The target is a bacterial glutamine amidotransferase domain-containing protein.

Target sequence: MALMAEVVQIGIFGDYNPASPTLPAIEKSIQHAATALNISAEAKWVPTDSLIGPDLENKLEAFDGLWAAPASPYKSFDGMLRGIEFARRRDWPFVGT

Starting minibinder: MSELKKKFKELSKDYEELLKNYKKKEKDKDLPPIVLILNESEDEKKVAAQLIFIQYAKKVIEANQ

The predicted pose of the binder on its target:
Amino acid sequence: MALMAEVVQIGIFGDYNPASPTLPAIEKSIQHAATALNISAEAKWVPTDSLIGPDLENKLEAFDGLWAAPASPYKSFDGMLRGIEFARRRDWPFVGT
Amino acid sequence: MSELKKKFKELSKDYEELLKNYKKKEKDKDLPPIVLILNESEDEKKVAAQLIFIQYAKKVIEANQ
């Protein structure tokens, strides 16, 4: 029996790079953990440059948990910092690696 | 919600034990850092997201023991 019926939405702060294994590995880790817990989860990339605009609050409030990916270079380091600041300021579930 | 809360308490307790050893080893070795923010919440999806992150963090710590 699933621990909950709804799908958990995870936003990953990171910029897609097909040459880097980092974002696919993060997605796999989320799925492995969710499966072990009998929870349904979806992960979505949140490009770092999308975190600069005034709509950051609305974008990130759509996620249930936030993950700051370790893959540099970022399109916007300032965007990454704003995303992390949101998680700390709003007490949003967060992991940084 | 009571099942989620029970699981959260169980995993948080296990994680805290593992984290004590990890923090000691992190000083002495080149171990990957983990930053995790956990908060009690009445929002089931946020509790579940935290469970996912705790499970991940536990696996990282266990892999580096």

All structures and binding effects described here come from computation, and none has been measured.

What does V35I+K45Y do to the starting design, our first template? Predicted binding is weaker. Lys45, in the binder's second helix, forms a salt bridge with target Asp64 and a hydrogen bond to the Val7 backbone. In the variant, the binder docks differently, placing Tyr45 against target Ala25, Ile26, Trp67 and Pro70. The binder's strand also loses its backbone hydrogen bond from position 35 to target Gly96.

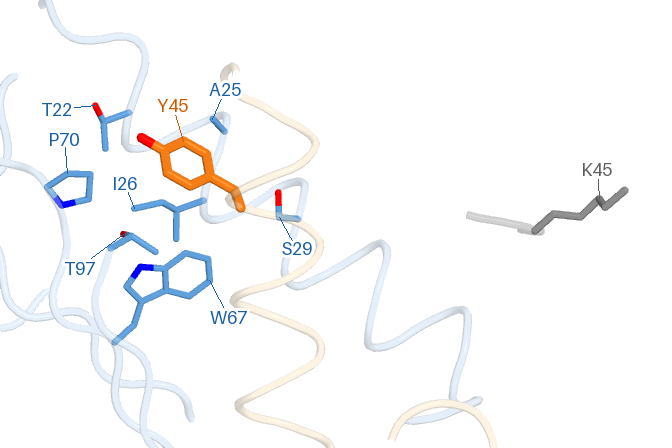
K45Y near target Ile26, Trp67 and Pro70, with the old binder laid onto the new pose, the old side chain gray, the new one orange and target residues blue. These views use one predicted model apiece and draw its polar contacts as dashes; the text goes by what most predictions agree on, which may be fewer bonds.

How does L36M+K46D+Q50G fare? Computed binding hardly moves, and the template stays. On the binder's strand, Met36 covers target Val95 as leucine did. In the second helix, Asp46 brings negative charge near target Asp64 and Gly50 nearly loses touch with Pro93, but extra contacts from binder Glu3 and Ile37 may compensate.

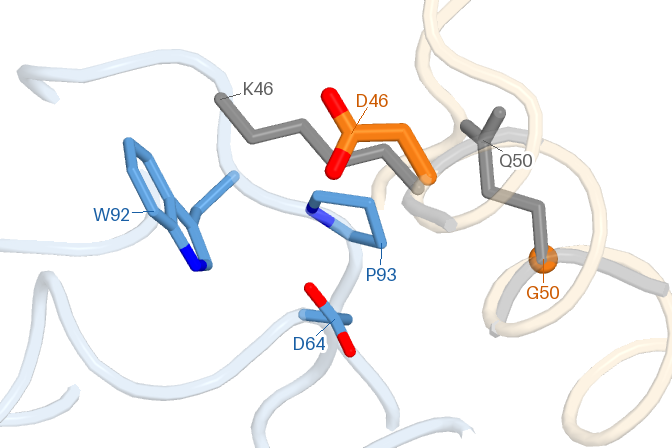
K46D and Q50G beside target Asp64, Trp92 and Pro93.

What about E44V+Q50M+I52L, all in the second helix? Predicted binding is about the same. Val44 settles against target Met4, and Met50 keeps the Pro93 contact. Leu52 gives up target Val8 but reaches Ile10, Ala33, Leu37 and Ile39, so this greasy patch seems to accept either leucine or isoleucine.

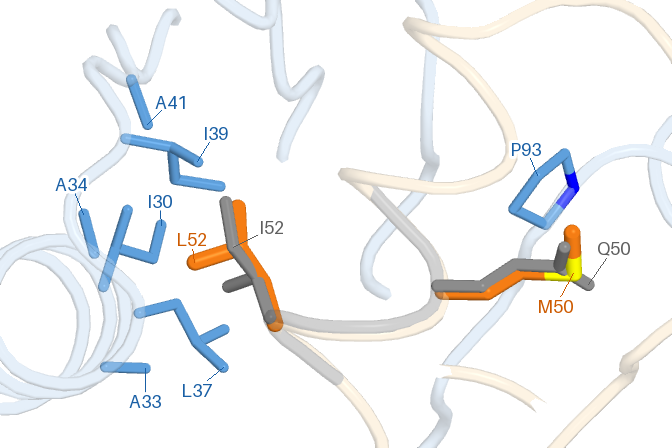
I52L and Q50M with target Ala33, Ala34, Leu37, Ile39 and Pro93.

Where does K7R+N39D+K46E+I52A lead? Computed binding goes down. Ala52 is too short to reach target Val8 and Ala34 as isoleucine did, the binder's loop now puts Asp39 beside the like-charged target Asp91, and Glu46 loses target Trp92. Lost packing and repulsion could both contribute.

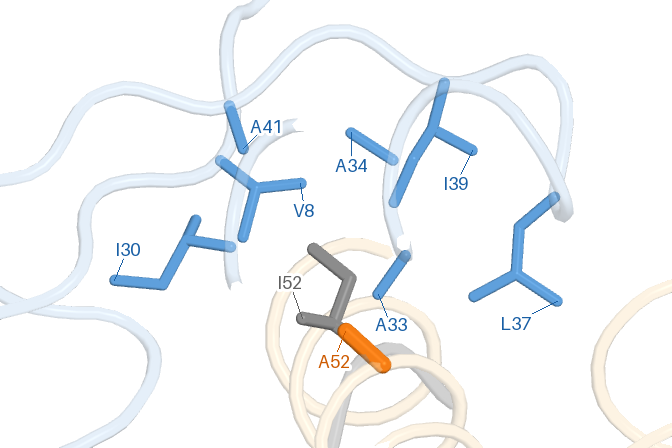
I52A facing target Val8, Ala33, Ala34 and Leu37.

What happens with K45Y+F53L+Q55F? Predicted binding is weaker, and the binder cannot be placed reliably. In the template, Phe53 fills a largely hydrophobic pocket lined by target Ile10, Trp67, Pro93, Phe94 and Val95, while Gln55 rests on Ala33 and Leu37. Leucine may underfill that pocket, though there are no dependable new contacts to check.

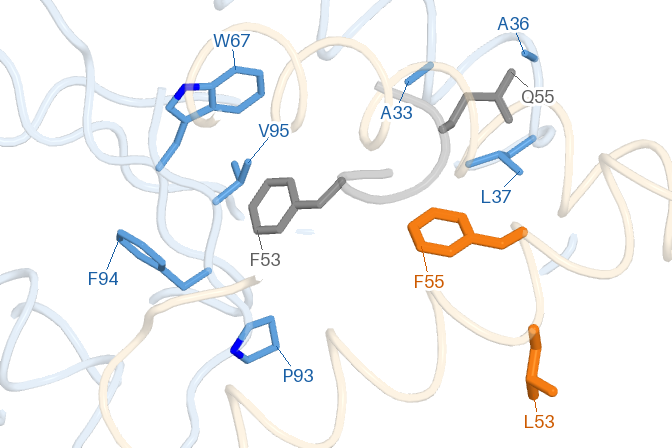
F53L and Q55F laid onto the earlier design's pose, near target Ala33, Leu37, Trp67 and Phe94.

How does the template respond to L4Y+I37V+E44M+Q55N? Computed binding is essentially unchanged. Val37 loses target Arg88 but keeps the strand's backbone hydrogen bond to Phe94. Tyr4, in the first helix, leaves target Leu3 and Met4, and Asn55 loses Leu37. A new salt bridge from binder Lys45 to target Glu6 may offset these losses.

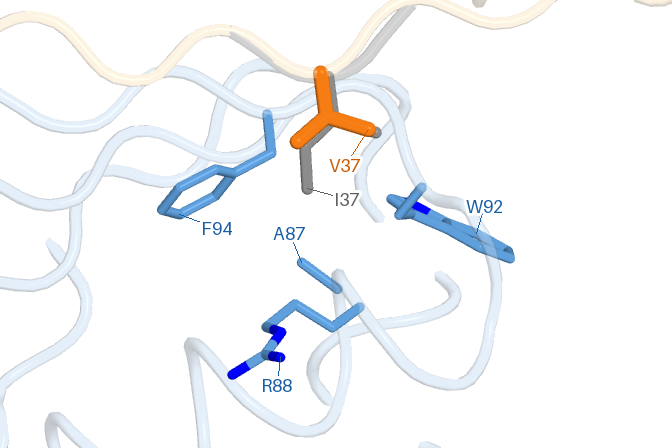
I37V beside target Arg88 and Phe94.

What comes of I37Q+Y56F+K59E? Predicted binding is stronger, and this becomes the template. Gln37 retains the pairing with target Phe94 and adds hydrogen bonds to the backbone of Ala87 and Trp92, which isoleucine's side chain cannot make. Glu59 hydrogen-bonds to target His32, where lysine had no lasting partner. Phe56 keeps tyrosine's contacts with target Ser29, Trp67 and Thr97. The new polar bonds plausibly explain the gain, though no substitution is tested alone.

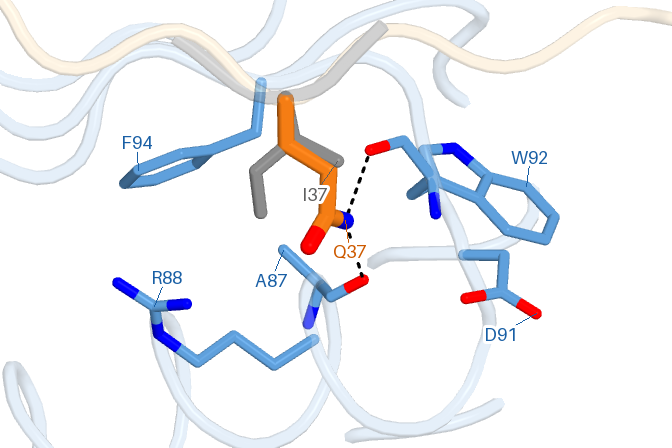
I37Q with target Ala87, Trp92 and Phe94.

What is the effect of L36V+A48I+L51R+E59D? Computed binding goes down sharply. Asp59, one carbon shorter than glutamate, loses the hydrogen bond to target His32. Arg51 leaves target Ile39 and sets a charged side chain against hydrophobic Leu37. Either could be costly, even though Ile48 finds target Val8 and Ile39 and Val36 still meets Val95.

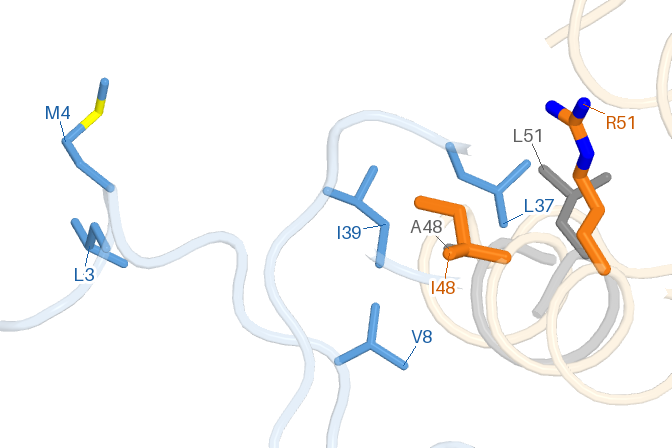
A48I and L51R near target Met4, Val8, Leu37 and Ile39.

How does V35Q+K45V+I52H+F53V turn out? Predicted binding is much weaker, with no trustworthy docking arrangement. Polar histidine replaces the isoleucine that lay against target Val8, Ile10 and Ala34, and small valine replaces the pocket-filling Phe53. Disrupting these neighboring hydrophobic contacts is a likely cause, but the other two substitutions may share the blame.

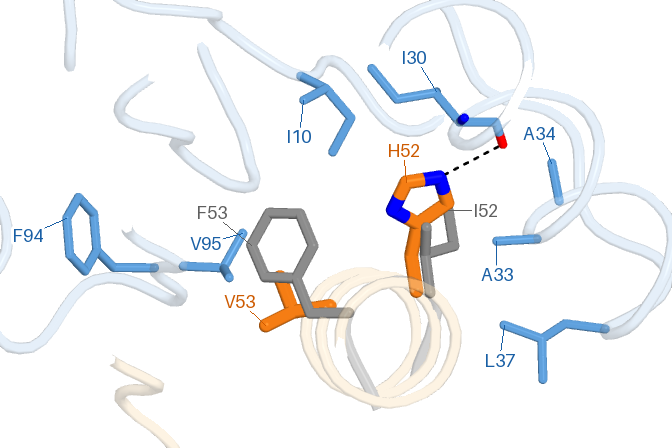
I52H and F53V with target Ile10, Ala34, Phe94 and Val95.

What does D14E+L19V+Y22F+P33D bring? The set is computed to be favorable and joins the template. The three first-helix positions make no persistent contact with the target, and loop position 33 only grazes target Gly96 and Thr97, before and after. The contacts do not explain the gain.

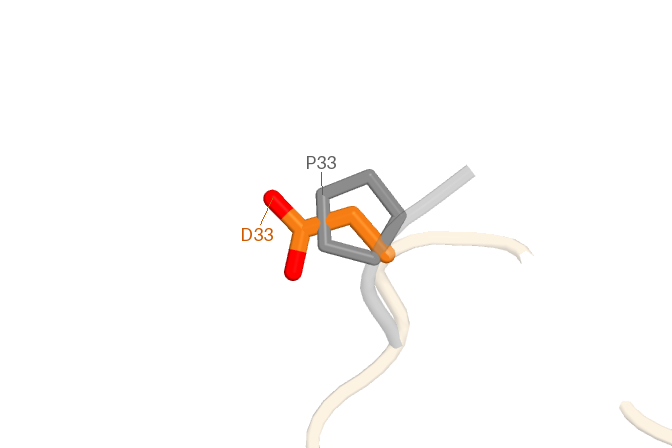
P33D, with no target residue close enough to draw.

And Q37M+F53V? Predicted binding is weaker. Met37 lies against target Ala87, Arg88 and Phe94 but cannot supply glutamine's side-chain hydrogen bonds. Val53 touches only target Val95, leaving most of the pocket untouched. Both losses probably matter.

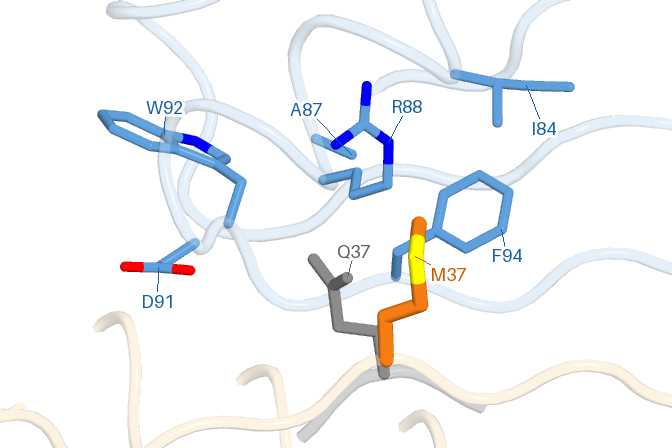
Q37M beside target Ala87, Arg88, Trp92 and Phe94.

Does K5Q+E42K make a difference? Computed binding goes up, and the pair is carried forward. Neither position, in the binder's first helix and a loop respectively, holds a contact with the target. Target Met4 exchanges binder Ala48 for Leu4 as a partner, which offers no clear explanation.

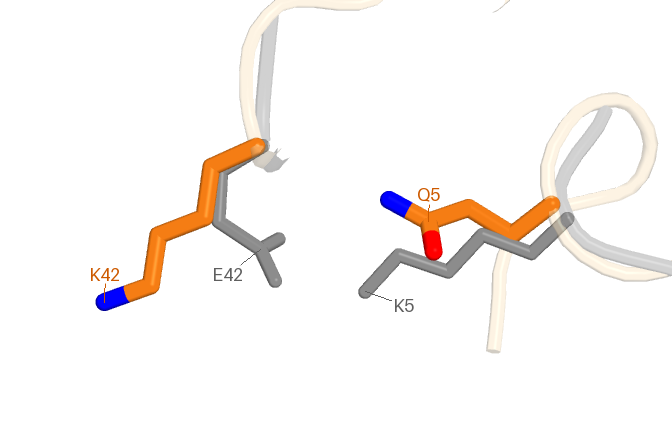
K5Q and E42K, with no target residue near enough to show.

How do the aromatic rings of L36Y+L51F fare? They are computed to be strongly unfavorable. Tyr36 still meets target Val95, and Phe51 adds Leu37 to its Ile39 contact, but binder Leu4 loses target Met4 and Ile52 loses Ile10. The bulkier side chains may disturb how the binder sits.

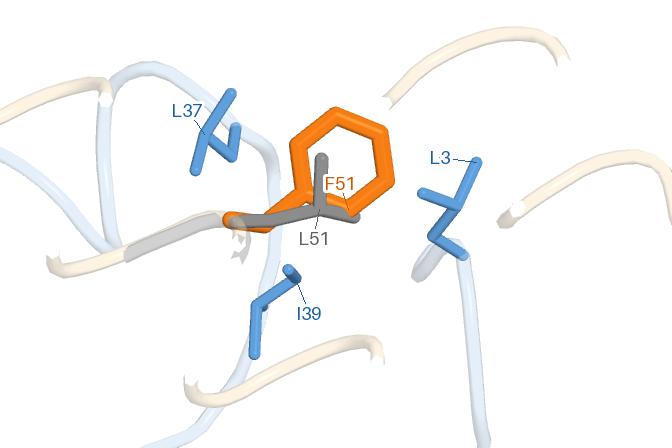
L51F near target Leu3, Leu37 and Ile39.

What follows from K45A+F53M? Predicted binding holds roughly level, and the template is kept. Ala45 still touches target Asp64 but loses the salt bridge and the Val7 hydrogen bond, so those appear dispensable here. Met53 retains target Trp67, Pro93, Phe94 and Val95, suggesting that a long, flexible hydrophobic chain can stand in for the ring.

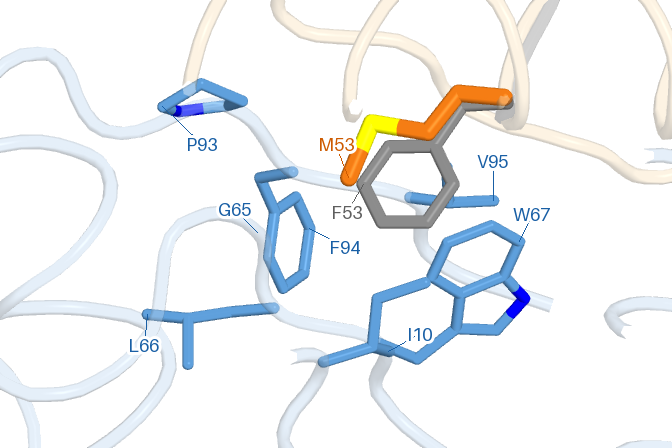
F53M among target Trp67, Pro93, Phe94 and Val95.

What does L36F+K45I+E59Y do? Computed binding goes down. Tyr59 leans on target His32 without glutamate's hydrogen bond, Ile45 trades lysine's polar bonds for plain contact with target Glu6, Val8 and Asp64, and Phe36 stays on Val95. Since alanine was tolerated at 45, the missing salt bridge alone is an unlikely explanation.

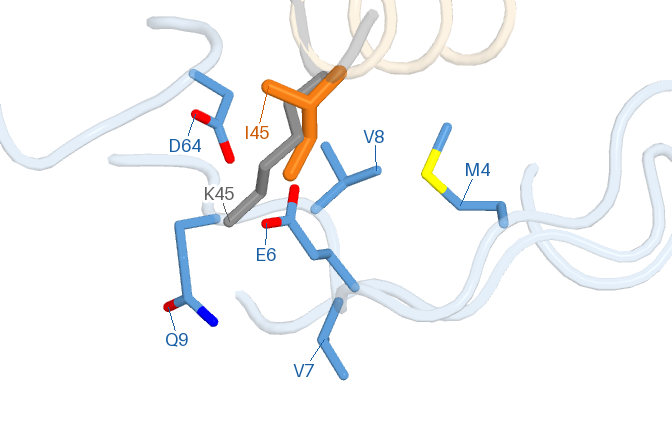
K45I beside target Glu6, Val8 and Asp64.

Where does Q37E+K46F+A49N leave the design? Predicted binding is far weaker, and no reliable complex emerges. Glutamate lacks the amide hydrogens that Gln37 can donate to the backbone of target Ala87 and Trp92. The other two substitutions add bulk near target Asp64. Either effect might unseat the binder.

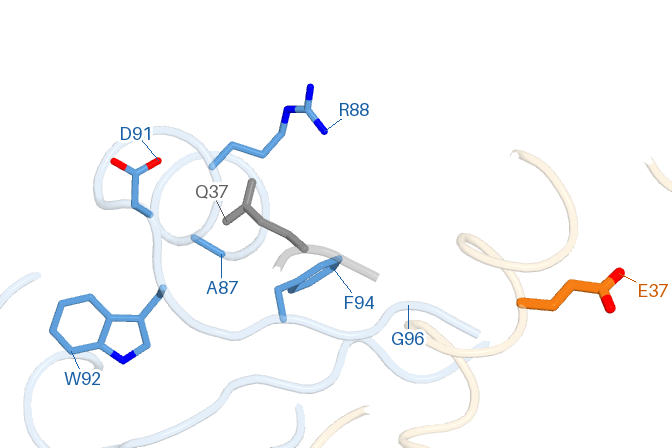
Q37E laid onto the earlier design's pose, near target Ala87, Asp91, Trp92 and Phe94.

What about E26H+S41T+D43N? Predicted binding is stronger, and all three are kept. These binder loop positions have no sustained contact with the target before or after. Asp43 came close to target Asp64 in some earlier variants, so removing its charge might help, but the contacts here do not show that.

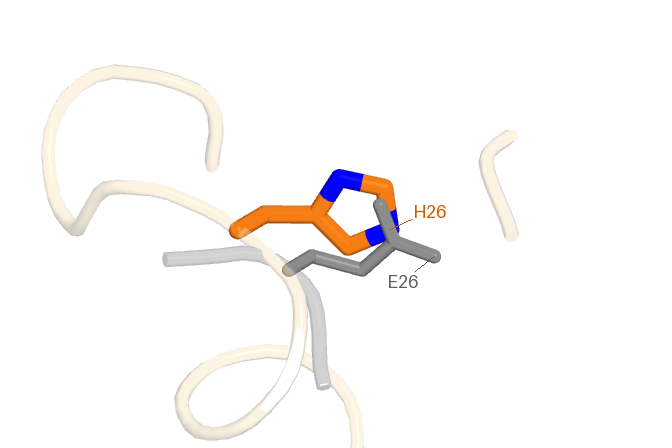
E26H, with no target residue within drawing range.

That variant is the best overall, with a confidently modelled interface and much stronger predicted binding than the start. It combines I37Q+Y56F+K59E, D14E+L19V+Y22F+P33D, K5Q+E42K and E26H+S41T+D43N.

Final sequence: MSELQKKFKELSKEYEELVKNFKKKHKDKDLPDIVLQLNETKNEKKVAAQLIFIQFAKEVIEANQ

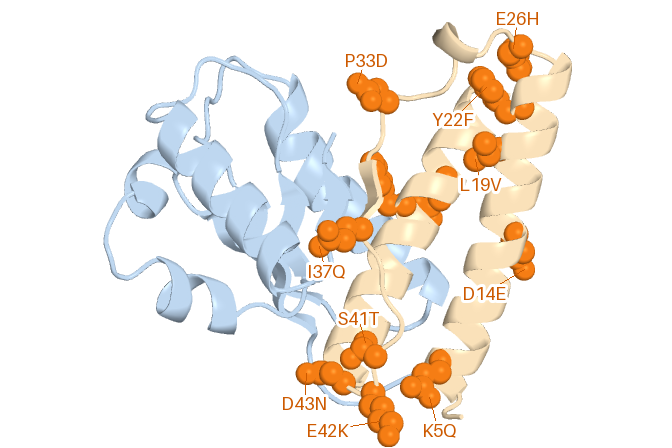
The whole final complex, with the target pale blue, the binder pale orange and side chains that differ from the start as orange spheres.

For this target, the predictions favor a binder that pairs its strand with target Phe94 and Gly96 through the backbone at positions 37 and 35, and lays a helix across the adjoining hydrophobic surface. That helix does best with phenylalanine or methionine at binder position 53, isoleucine or leucine at 52, leucine at 51, and an aromatic ring at 56 against target Trp67. Leucine or methionine suits strand position 36. Around this core, the favored polar residues are binder Gln37, bonding to the backbone of target Ala87 and Trp92, and Glu59, reaching target His32. Lysine at 45 complements target Asp64, although alanine is tolerated alongside Met53.

The predictions argue against valine or leucine at binder position 53, alanine or histidine at 52, aromatics or valine at 36, arginine or phenylalanine at 51, and tyrosine, valine or isoleucine at 45. They also disfavor swapping Gln37 for methionine or glutamate, or Glu59 for aspartate or tyrosine. Every substitution came with others, so these preferences are inferences from combinations.